User: The target is a DUF6074 family protein from Brevundimonas: MAEMIPFPLAARRRFIDRQAAVALGMKADSGERHILRTVQQQADILLRKGVSPDRVHRESASLEAELRAALWRAVLTPGGAI

The starting antibody Fv, numbered sequentially along each chain, is: VH: QVQLQESGPGLVKPSETLSLTCTVSGFSDGYYLDHWVRQAPGKGLEWLGVIFPGGSPIYNTPFTSRLTISVDTSKNQFSLKLSSVTAADTAVYYCARIEKGAIDHWGQGTLVTVSS VL: EIVLTQSPDFQSVTPKEKVTITCRASQSVESYLHWYQQKPDQSPKLLIKHVSTLESGIPSRFSGSGSGTDFTLTINSLEAEDAATYYCQQDLDPPVTFGQGTKLEIK

The predicted pose of the binder on its target:
């Protein structure tokens, strides 16, 4: 059986950096909701394309990890985002 | 204006779980990262891990199997649990916060002694 | 893991003199290098962030310089109250690491 293999969500560098910057410009609770909503929206897109639930879960975990790494760098940048 | 305060038992028996809570007071106007750092008597500073405001943690590699960091945003608290402790885990434990590019807020520290 | 090595481990110094503490990273930390002061029985206190940016409330006799792998903390006219242990710290990527510390004492 062939498995649908999507382009890795974690490789979308400009999208990830943009979403991390958006979250950084919010209050902490709103920024966290933005990150989780972003991951869920991308997971839903993959599910509609027929990607297996197992792979959608792995892609979502990888995307969140990269969003967290981008947030790390953004929080630590002199003067912060904005 | 942000203040951090560690709390928890100062004495823990070997093989048991060390449990600490950091209470955060004051206002943060931006995104932050909360950390646990420890210092064994007469030794330097050792980073244990960080937690994002939504509860996603990153642990220092030696601690990944024993350490749990968690957050309770409704109480403005974050916590540390370190399981299977030995005398090597005796240290002053600090909670700390990064708000503006570096660790700019530290708790007072609490000594935890692991002893029979 | 990025190892930070400070020099010297200990220094006994005379008031009013210039003190230099170095920090060498095992690989580039870019500008994600910070300095802390810790007095006996106290928490660490941030002195300098991102190599050279002085934290609010820190005396101007403290300065930092360097880049990449080699960094320096300078105290240009030592005061008695500067007796403490000093740590460098990097946070380019997790895990966060600290130097082993440099203890300054007053002669």
């Amino acid at each position: 059986m062939a498995e649908m293999i999507p382009f890795p969500l974690a490789a979308r560098r400009r999208f990830i950096d943009r979403q991390a910057a958006v979250a950084l410009g919010m209050k902490a609770d709103s920024g966290e909701r933005h990150i989780l909503r972003t991951v869920q929206q991308q997971a839903d897109i993959l599910l509609r394309k027929g990607v297996s639930p197992d792979r959608v879960h792995r892609e979502s975990a990888s995307l969140e990890a990269e969003l967290r790494a981008a947030l790390w760098r953004a929080v630590l940048t002199p003067g912060g985002a904005i | 204006q942000v203040q951090l305060q560690e709390s928890g038992p100062g004495l823990v028996k070997p093989s048991e779980t060390l449990s600490l809570t950091c209470t955060v007071s004051g206002f943060s106007d931006g995104y932050y990262l909360d950390h646990w750092v420890r210092q064994a008597p007469g030794k330097g500073l050792e980073w244990l891990g960080v937690i994002f405001p939504g509860g996603s943690p990153i642990y220092n590699t030696p601690f990944t199997s024993r350490l749990t960091i968690s957050v309770d945003t409704s109480k403005n608290q974050f916590s540390l649990k370190l399981s299977s402790v030995t005398a090597a885990d005796t240290a002053v434990y600090y909670c700390a916060r990064i708000e503006k590019g570096a660790i700019d807020h530290w708790g007072q520290g609490t000594l935890v002694t692991v002893s029979s | 893991e990025i190892v930070l090595t400070q020099s010297p481990d200990f220094q006994s110094v005379t008031p009013k003199e210039k003190v230099t503490i170095t920090c060498r990273a095992s690989q580039s930390v870019e500008s994600y290098l910070h300095w802390y002061q810790q007095k006996p029985d106290q928490s660490p206190k941030l002195l300098i962030k991102h190599v050279s940016t002085l934290e609010s409330g820190i005396p101007s006799r403290f300065s930092g310089s360097g880049s990449g792998t080699d960094f320096t903390l300078t105290i240009n006219s030592l005061e008695a109250e500067d007796a403490a242990t000093y740590y460098c710290q990097q946070d380019l990527d997790p895990p966060v690491t600290f130097g082993q510390g440099t203890k300054l004492e007053i002669k």

Model: Every structure and every effect on binding here is a computed prediction, not a measurement.

User: For the first trial, say whether heavy-chain Y31I with F52M raises predicted binding.

Model: It doesn't; it lowers it, so the starting design remains the incumbent, the best so far. Heavy-chain Y31 lies against target L24, A28, L71 and V75 and hydrogen-bonds to E32, while heavy-chain F52 rests on target R68 and L71. The variant cannot be placed reliably, so its contacts are unknown. Losing either aromatic ring could be responsible.

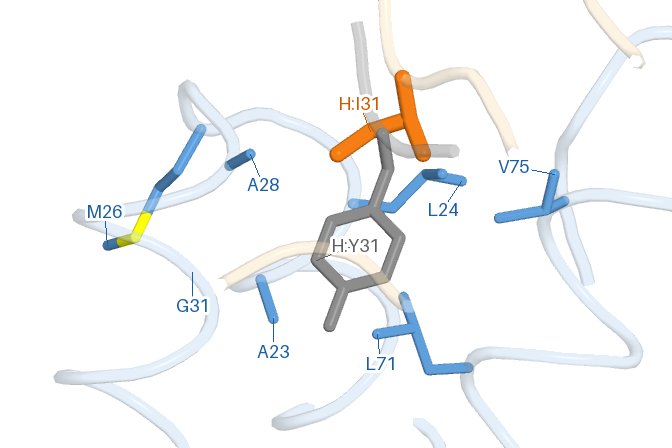
Heavy-chain Y31I, with the old side chain gray, the new one orange, and target residues including L24, A28, L71 and V75 blue. Throughout, dashed lines are the polar contacts of just the one model drawn; only those that persist from model to model count as bonds in the text.

User: If heavy-chain Y31L and F52V were made, would you expect a stronger or weaker binder?

Model: Much weaker, by prediction, and the incumbent stays. Again no trustworthy binding arrangement emerges. Leucine and valine are hydrophobic, but they lack the broad faces of the original rings, and leucine has no hydroxyl for target E32. Hydrophobicity alone seems insufficient at one or both positions.

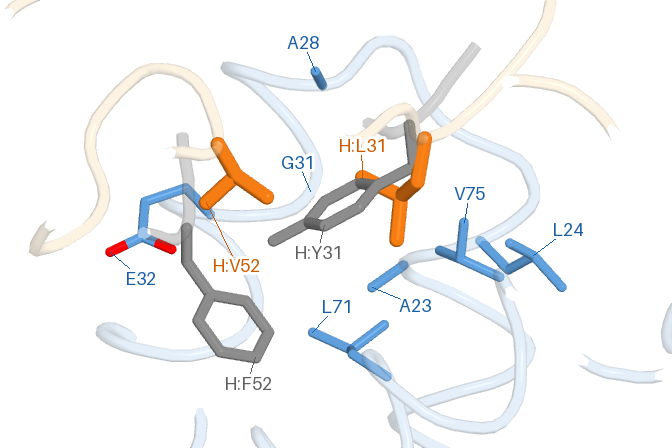
Heavy-chain Y31L and F52V, with target L24, A28, E32, L71 and V75.

User: Characterise the binding outcome of heavy-chain V50I with G101D.

Model: Predicted binding is essentially unchanged, and neither replacement is kept. Heavy-chain I50 meets target W72 as valine does. Heavy-chain G101 only grazes target V75 and L76, whereas D101 forms a backbone-to-backbone hydrogen bond with V75. Possibly offsetting this, heavy-chain Y31 loses its packing with target V75, and heavy-chain H35 with target W72.

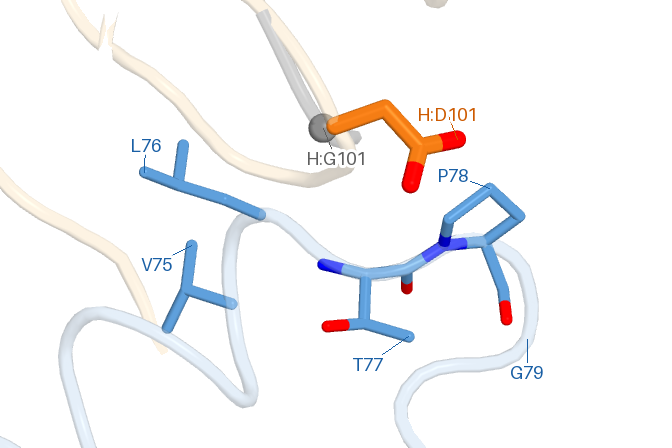
Heavy-chain G101D, with target V75 through G79.

User: Say whether light-chain Y32F with P94I raises binding.

Model: It doesn't; modelled binding is flat, so the incumbent stands. Light-chain F32 keeps the tyrosine's contact with target L76 and adds T77, while light-chain I94 takes over proline's place against target W72. Heavy-chain Y31 trades packing with target L24 for E32, and heavy-chain S56 gains a hydrogen bond to target R68.

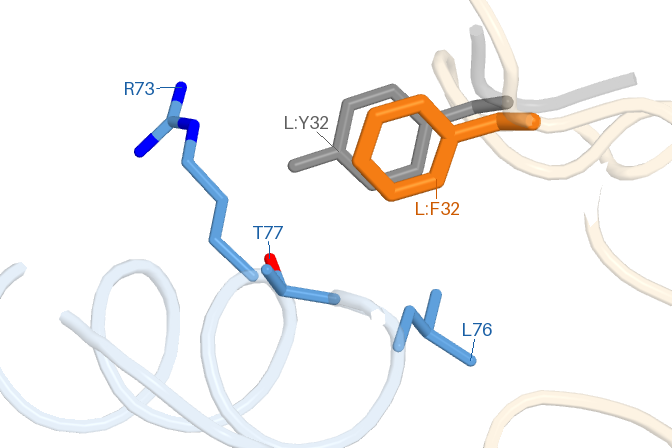
Light-chain Y32F, with target R73, L76 and T77.

User: With heavy-chain S56N and light-chain H50G, would you call the result stronger or weaker?

Model: Neither; predicted binding is comparable, and both are set aside. Heavy-chain N56 stays against target R68 and adds a hydrogen bond to it. Light-chain G50 gives up histidine's bond to the target L76 backbone and most of its contact with P78. Heavy-chain G101 also gains a backbone bond with target V75, so gains and losses may cancel.

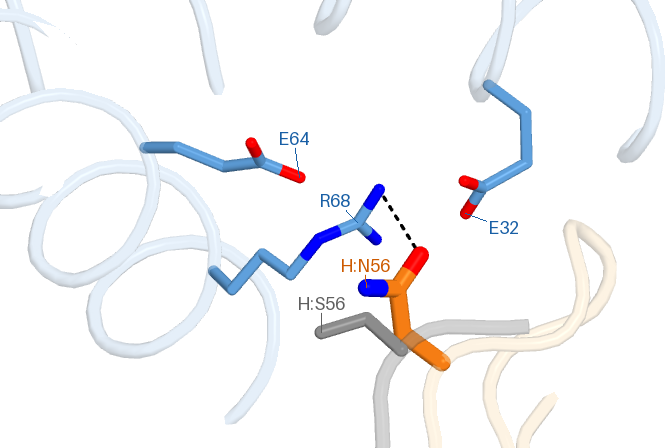
Heavy-chain S56N, with target E32, E64 and R68.

User: Characterise the outcome of light-chain Y32F with L92V.

Model: Predicted binding improves, and this pair enters the incumbent. The contacts do little to explain why. Light-chain F32 sits against target L76 as tyrosine does, and light-chain V92, like leucine, only brushes target W72 and R73. The visible gain is elsewhere, where heavy-chain Y31 now packs against target E32. Neither replacement can be credited alone.

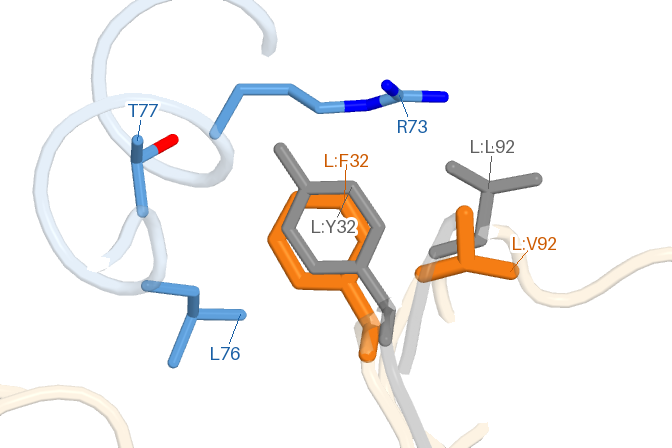
Light-chain Y32F and L92V, with target R73, L76 and T77.

User: Say whether heavy-chain G30Y with S56D raises binding.

Model: It doesn't; it lowers computed binding, and the pair is dropped. Heavy-chain Y30, despite its size, stays as peripheral as glycine. Heavy-chain D56 adds a salt bridge to serine's contact with target R68, but brings its negative charge near target E64. That repulsion may outweigh the attraction. Heavy-chain Y31 also loses contact with target G31.

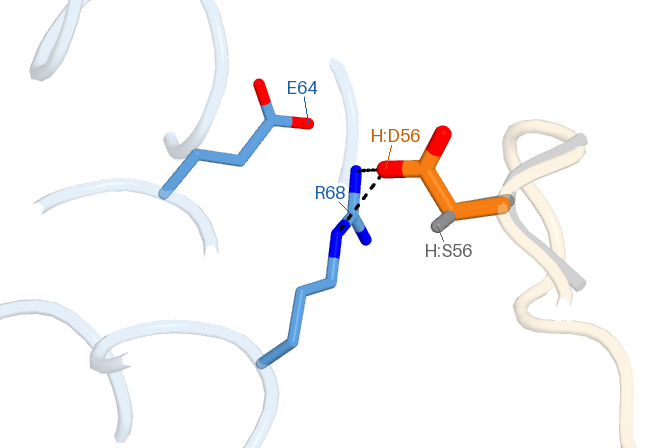
Heavy-chain S56D, with target E64 and R68.

User: Would heavy-chain Y32F with light-chain D93N give a stronger or weaker binder?

Model: Neither; the prediction is about the same, and the incumbent holds. Heavy-chain F32 loosens the tyrosine's contact with target A28. Neutral light-chain N93 loses aspartate's salt bridge to target R73 and only skims W72. This suggests that neither the heavy-chain hydroxyl nor that salt bridge is essential.

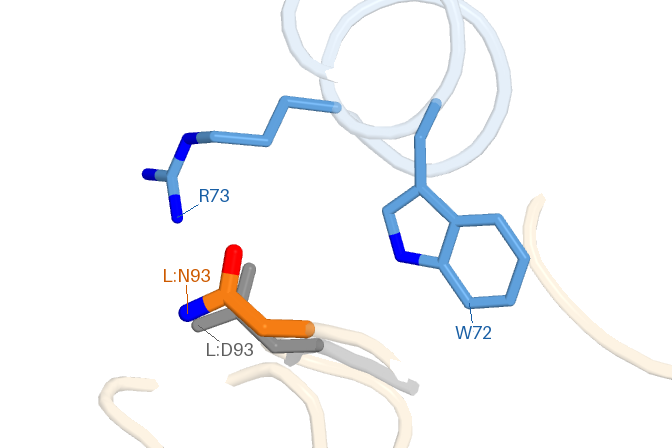
Light-chain D93N, with target W72 and R73.

User: Characterise the binding outcome of heavy-chain I98T with light-chain V92L.

Model: Binding is predicted to be unchanged, so neither is carried forward. Smaller, more polar heavy-chain T98 largely gives up isoleucine's contact with target L76. The restored light-chain L92 engages more than valine here, lying against target R73 and making backbone hydrogen bonds to W72 and R73. One change may compensate for the other.

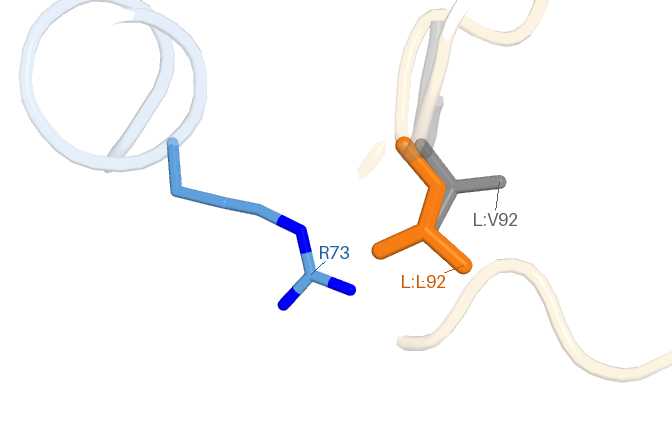
Light-chain V92L, with target R73.

User: Say whether light-chain H50W with P94G raises binding.

Model: It doesn't; predicted binding falls, and the incumbent stays. Light-chain W50 preserves histidine's bond to the target L76 backbone and its contact with P78, adding T77. Light-chain G94, however, loses most of proline's contact with target W72, and light-chain D91 loses its backbone bond to that residue. Loosening the hold on W72 may be the cost, even though heavy-chain W47 now reaches it and heavy-chain S56 bonds to target R68.

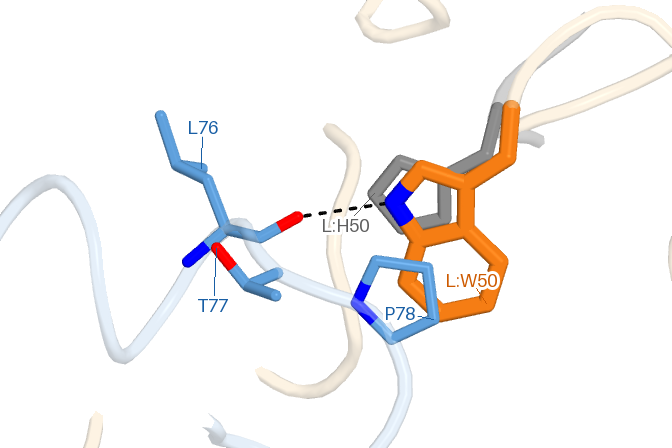
Light-chain H50W, with target L76, T77 and P78.

User: If light-chain D93T and P94W were made, would you call the binder stronger or weaker?

Model: Stronger, as modelled, and it becomes the incumbent. Where proline meets only target W72, light-chain W94 spreads across target R68, A69 and W72. Light-chain T93 gives up the salt bridge to target R73 and has no steady partner, while heavy-chain S56 shifts from packing to hydrogen bonding with target R68. The broad indole covering more helix is a plausible cause, though this trial doesn't isolate it.

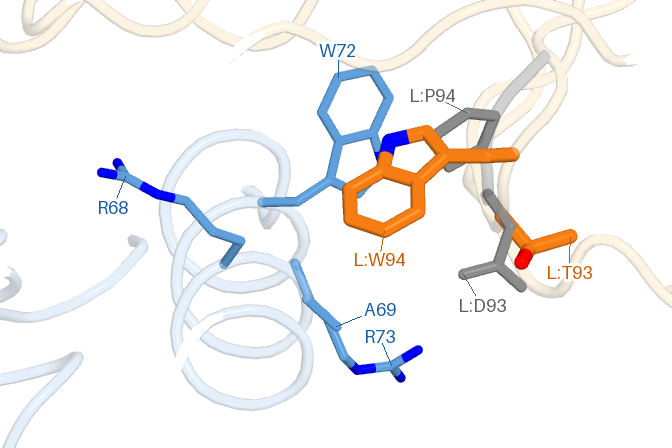
Light-chain P94W and D93T, with target R68, A69, W72 and R73.

User: Characterise the outcome of heavy-chain Y31V with light-chain E30W.

Model: Predicted binding is severely impaired, and both are discarded. Valine is too short to be likely to match heavy-chain Y31 across target L24, A28, L71 and V75, and its side chain cannot bond to E32. Tryptophan cannot make the salt bridge from light-chain E30 to target R73. With no dependable placement for the variant, the blame cannot be divided.

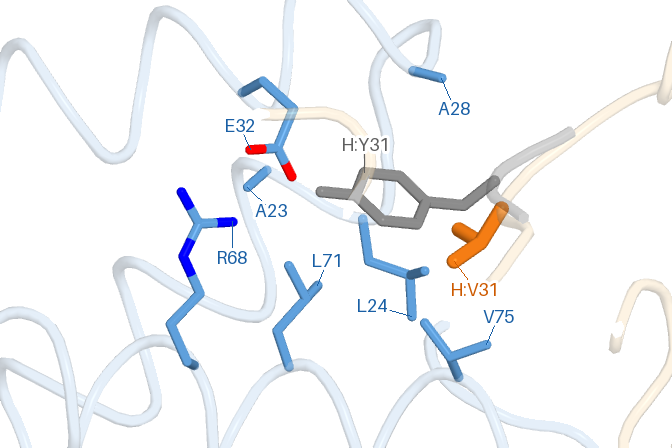
Heavy-chain Y31V laid onto the incumbent's pose, with target L24, A28, E32, L71 and V75.

User: Say whether heavy-chain S56A with G101N raises binding.

Model: It does in the prediction, and both join the incumbent. Where glycine hardly reaches the target, heavy-chain N101 hydrogen-bonds to the backbone of target V75 and T77 and nestles against L76 and P78. A neutral amide can donate and accept hydrogen bonds, which probably suits the exposed backbone where this helix ends. Heavy-chain A56 exchanges serine's bonds to target E64 and R68 for simple packing against R68; its separate effect is unknown.

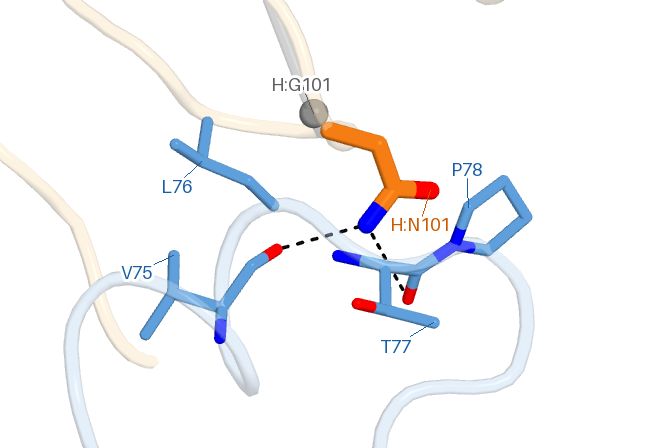
Heavy-chain G101N, with target V75, L76, T77 and P78.

User: Would light-chain V92H with W94I make the binder stronger or weaker?

Model: Weaker, by prediction, so the incumbent remains. Light-chain H92 is marginal to the interface, like valine. Light-chain I94 keeps target W72 but loses tryptophan's reach to R68 and A69, and heavy-chain Y31 slips off target L24. This fits the earlier flat trial containing light-chain P94I: isoleucine appears to cover only what proline covers.

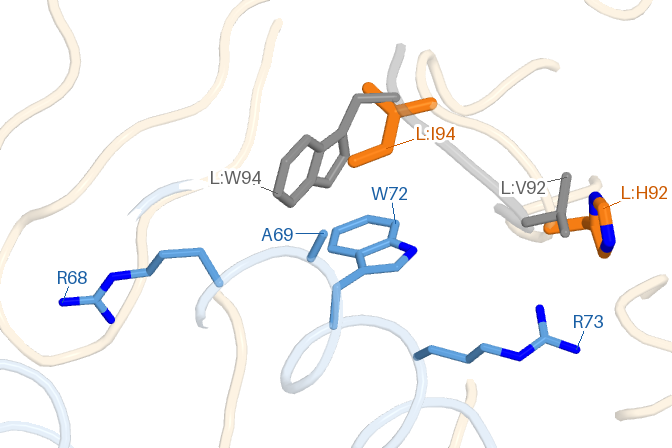
Light-chain W94I and V92H, with target R68, A69, W72 and R73.

User: Characterise the binding outcome of heavy-chain F52L with light-chain W94V.

Model: Computed binding is greatly impaired, and neither is kept. In the incumbent, heavy-chain F52 covers target R68 and L71, and light-chain W94 covers target R68, A69 and W72. Shrinking both rings to aliphatic side chains probably uncovers this stretch of helix, although the variant's position is too uncertain to show new contacts.

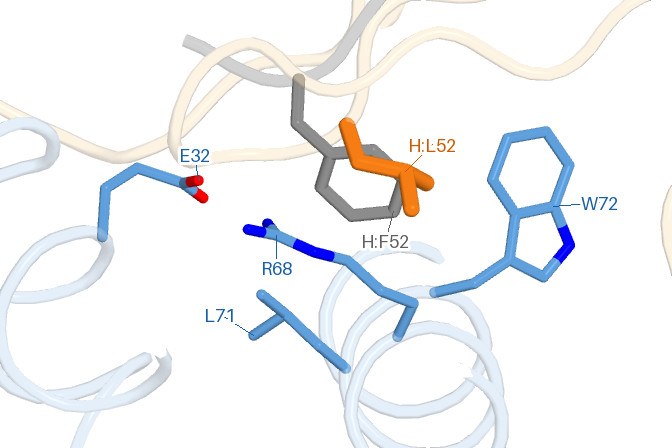
Heavy-chain F52L laid onto the incumbent's pose, with target E32, R68, L71 and W72.

User: Say whether heavy-chain N101D with light-chain V92I raises binding.

Model: It doesn't; expected binding drops sharply, and the incumbent stands. Heavy-chain D101 has just a backbone-to-backbone bond with target V75, losing asparagine's bond to T77 and its packing with L76 and P78. Light-chain I92 stays peripheral, and light-chain F32 gains contact with target T77. The likely problem is that a carboxylate cannot donate hydrogen bonds to backbone carbonyls. That would also fit the earlier flat result with heavy-chain G101D, where there is no amide to lose.

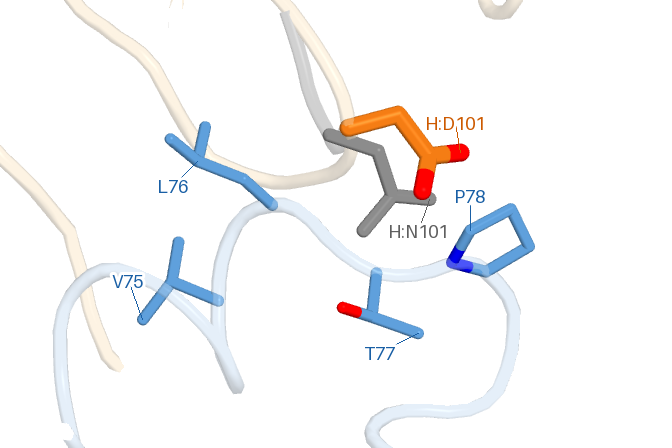
Heavy-chain N101D, with target V75, L76, T77 and P78.

User: If heavy-chain L33K and F52Y were made, would you expect a stronger or weaker binder?

Model: Far weaker, as predicted, leaving the incumbent in place. Heavy-chain L33 lies against hydrophobic target W72 and V75, where burying lysine's charge would probably be costly. Heavy-chain Y52 keeps the ring that meets target R68 and L71 but adds a hydroxyl needing room and a partner. No reliable arrangement emerges, so tyrosine cannot be judged separately.

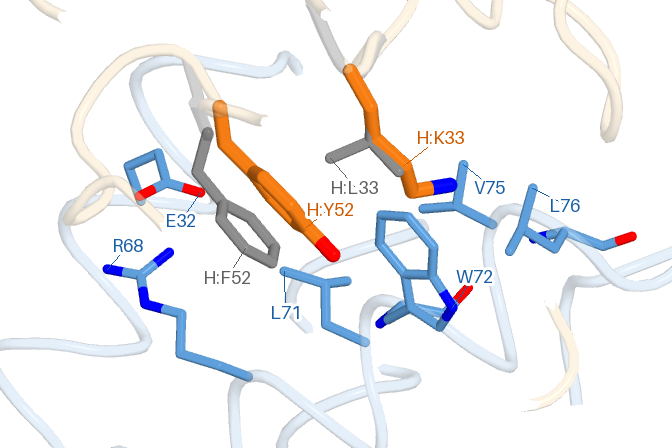
Heavy-chain L33K and F52Y laid onto the incumbent's pose, with target R68, L71, W72 and V75.

User: Which design is best overall?

Model: The last incumbent, carrying heavy-chain S56A and G101N with light-chain Y32F, L92V, D93T and P94W. It is predicted to bind far better than the start, with moderate confidence in the modelled interface.

Its sequence is: VH: QVQLQESGPGLVKPSETLSLTCTVSGFSDGYYLDHWVRQAPGKGLEWLGVIFPGGAPIYNTPFTSRLTISVDTSKNQFSLKLSSVTAADTAVYYCARIEKNAIDHWGQGTLVTVSS VL: EIVLTQSPDFQSVTPKEKVTITCRASQSVESFLHWYQQKPDQSPKLLIKHVSTLESGIPSRFSGSGSGTDFTLTINSLEAEDAATYYCQQDVTWPVTFGQGTKLEIK

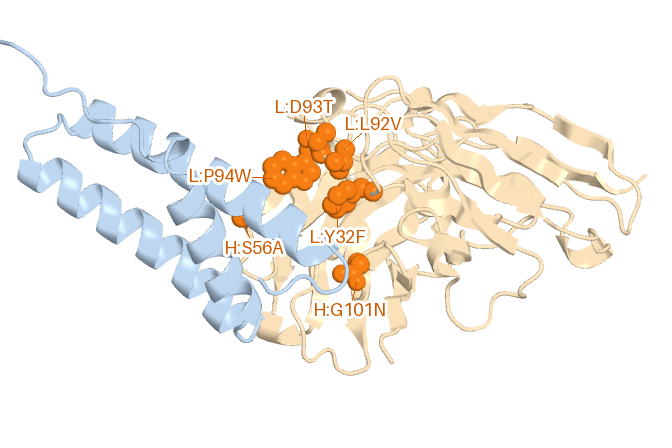
The whole final complex, with the target pale blue, the binder pale orange and side chains that differ from the start as orange spheres.

User: What does this target want from a binder?

Model: The predictions favor hydrophobic and aromatic cover along the target helix from R68 to L76. Target W72 is enclosed by heavy-chain L33, H35 and V50 and light-chain W94 and V96, with a hydrogen bond from the light-chain D91 backbone. Target L76 meets heavy-chain I98 and light-chain F32. The preferred rings are heavy-chain Y31, which spans target L24, A28, L71 and V75 and bonds to E32; heavy-chain F52 against target R68 and L71; and light-chain W94, which reaches target R68 and A69.

Where the helix turns into a loop, they favor hydrogen-bond donors for the target backbone, namely heavy-chain N101 and light-chain H50, though the histidine's loss is tolerated in one pairing. Light-chain E30 supplies a salt bridge to target R73, while the one from light-chain D93 appears dispensable.

Because the replacements come in pairs, the cautions are inferences. The predictions argue against aliphatic substitutes for heavy-chain Y31 and F52, shrinking light-chain W94, lysine at heavy-chain 33, and aspartate either in place of heavy-chain N101 or at heavy-chain 56, beside target E64.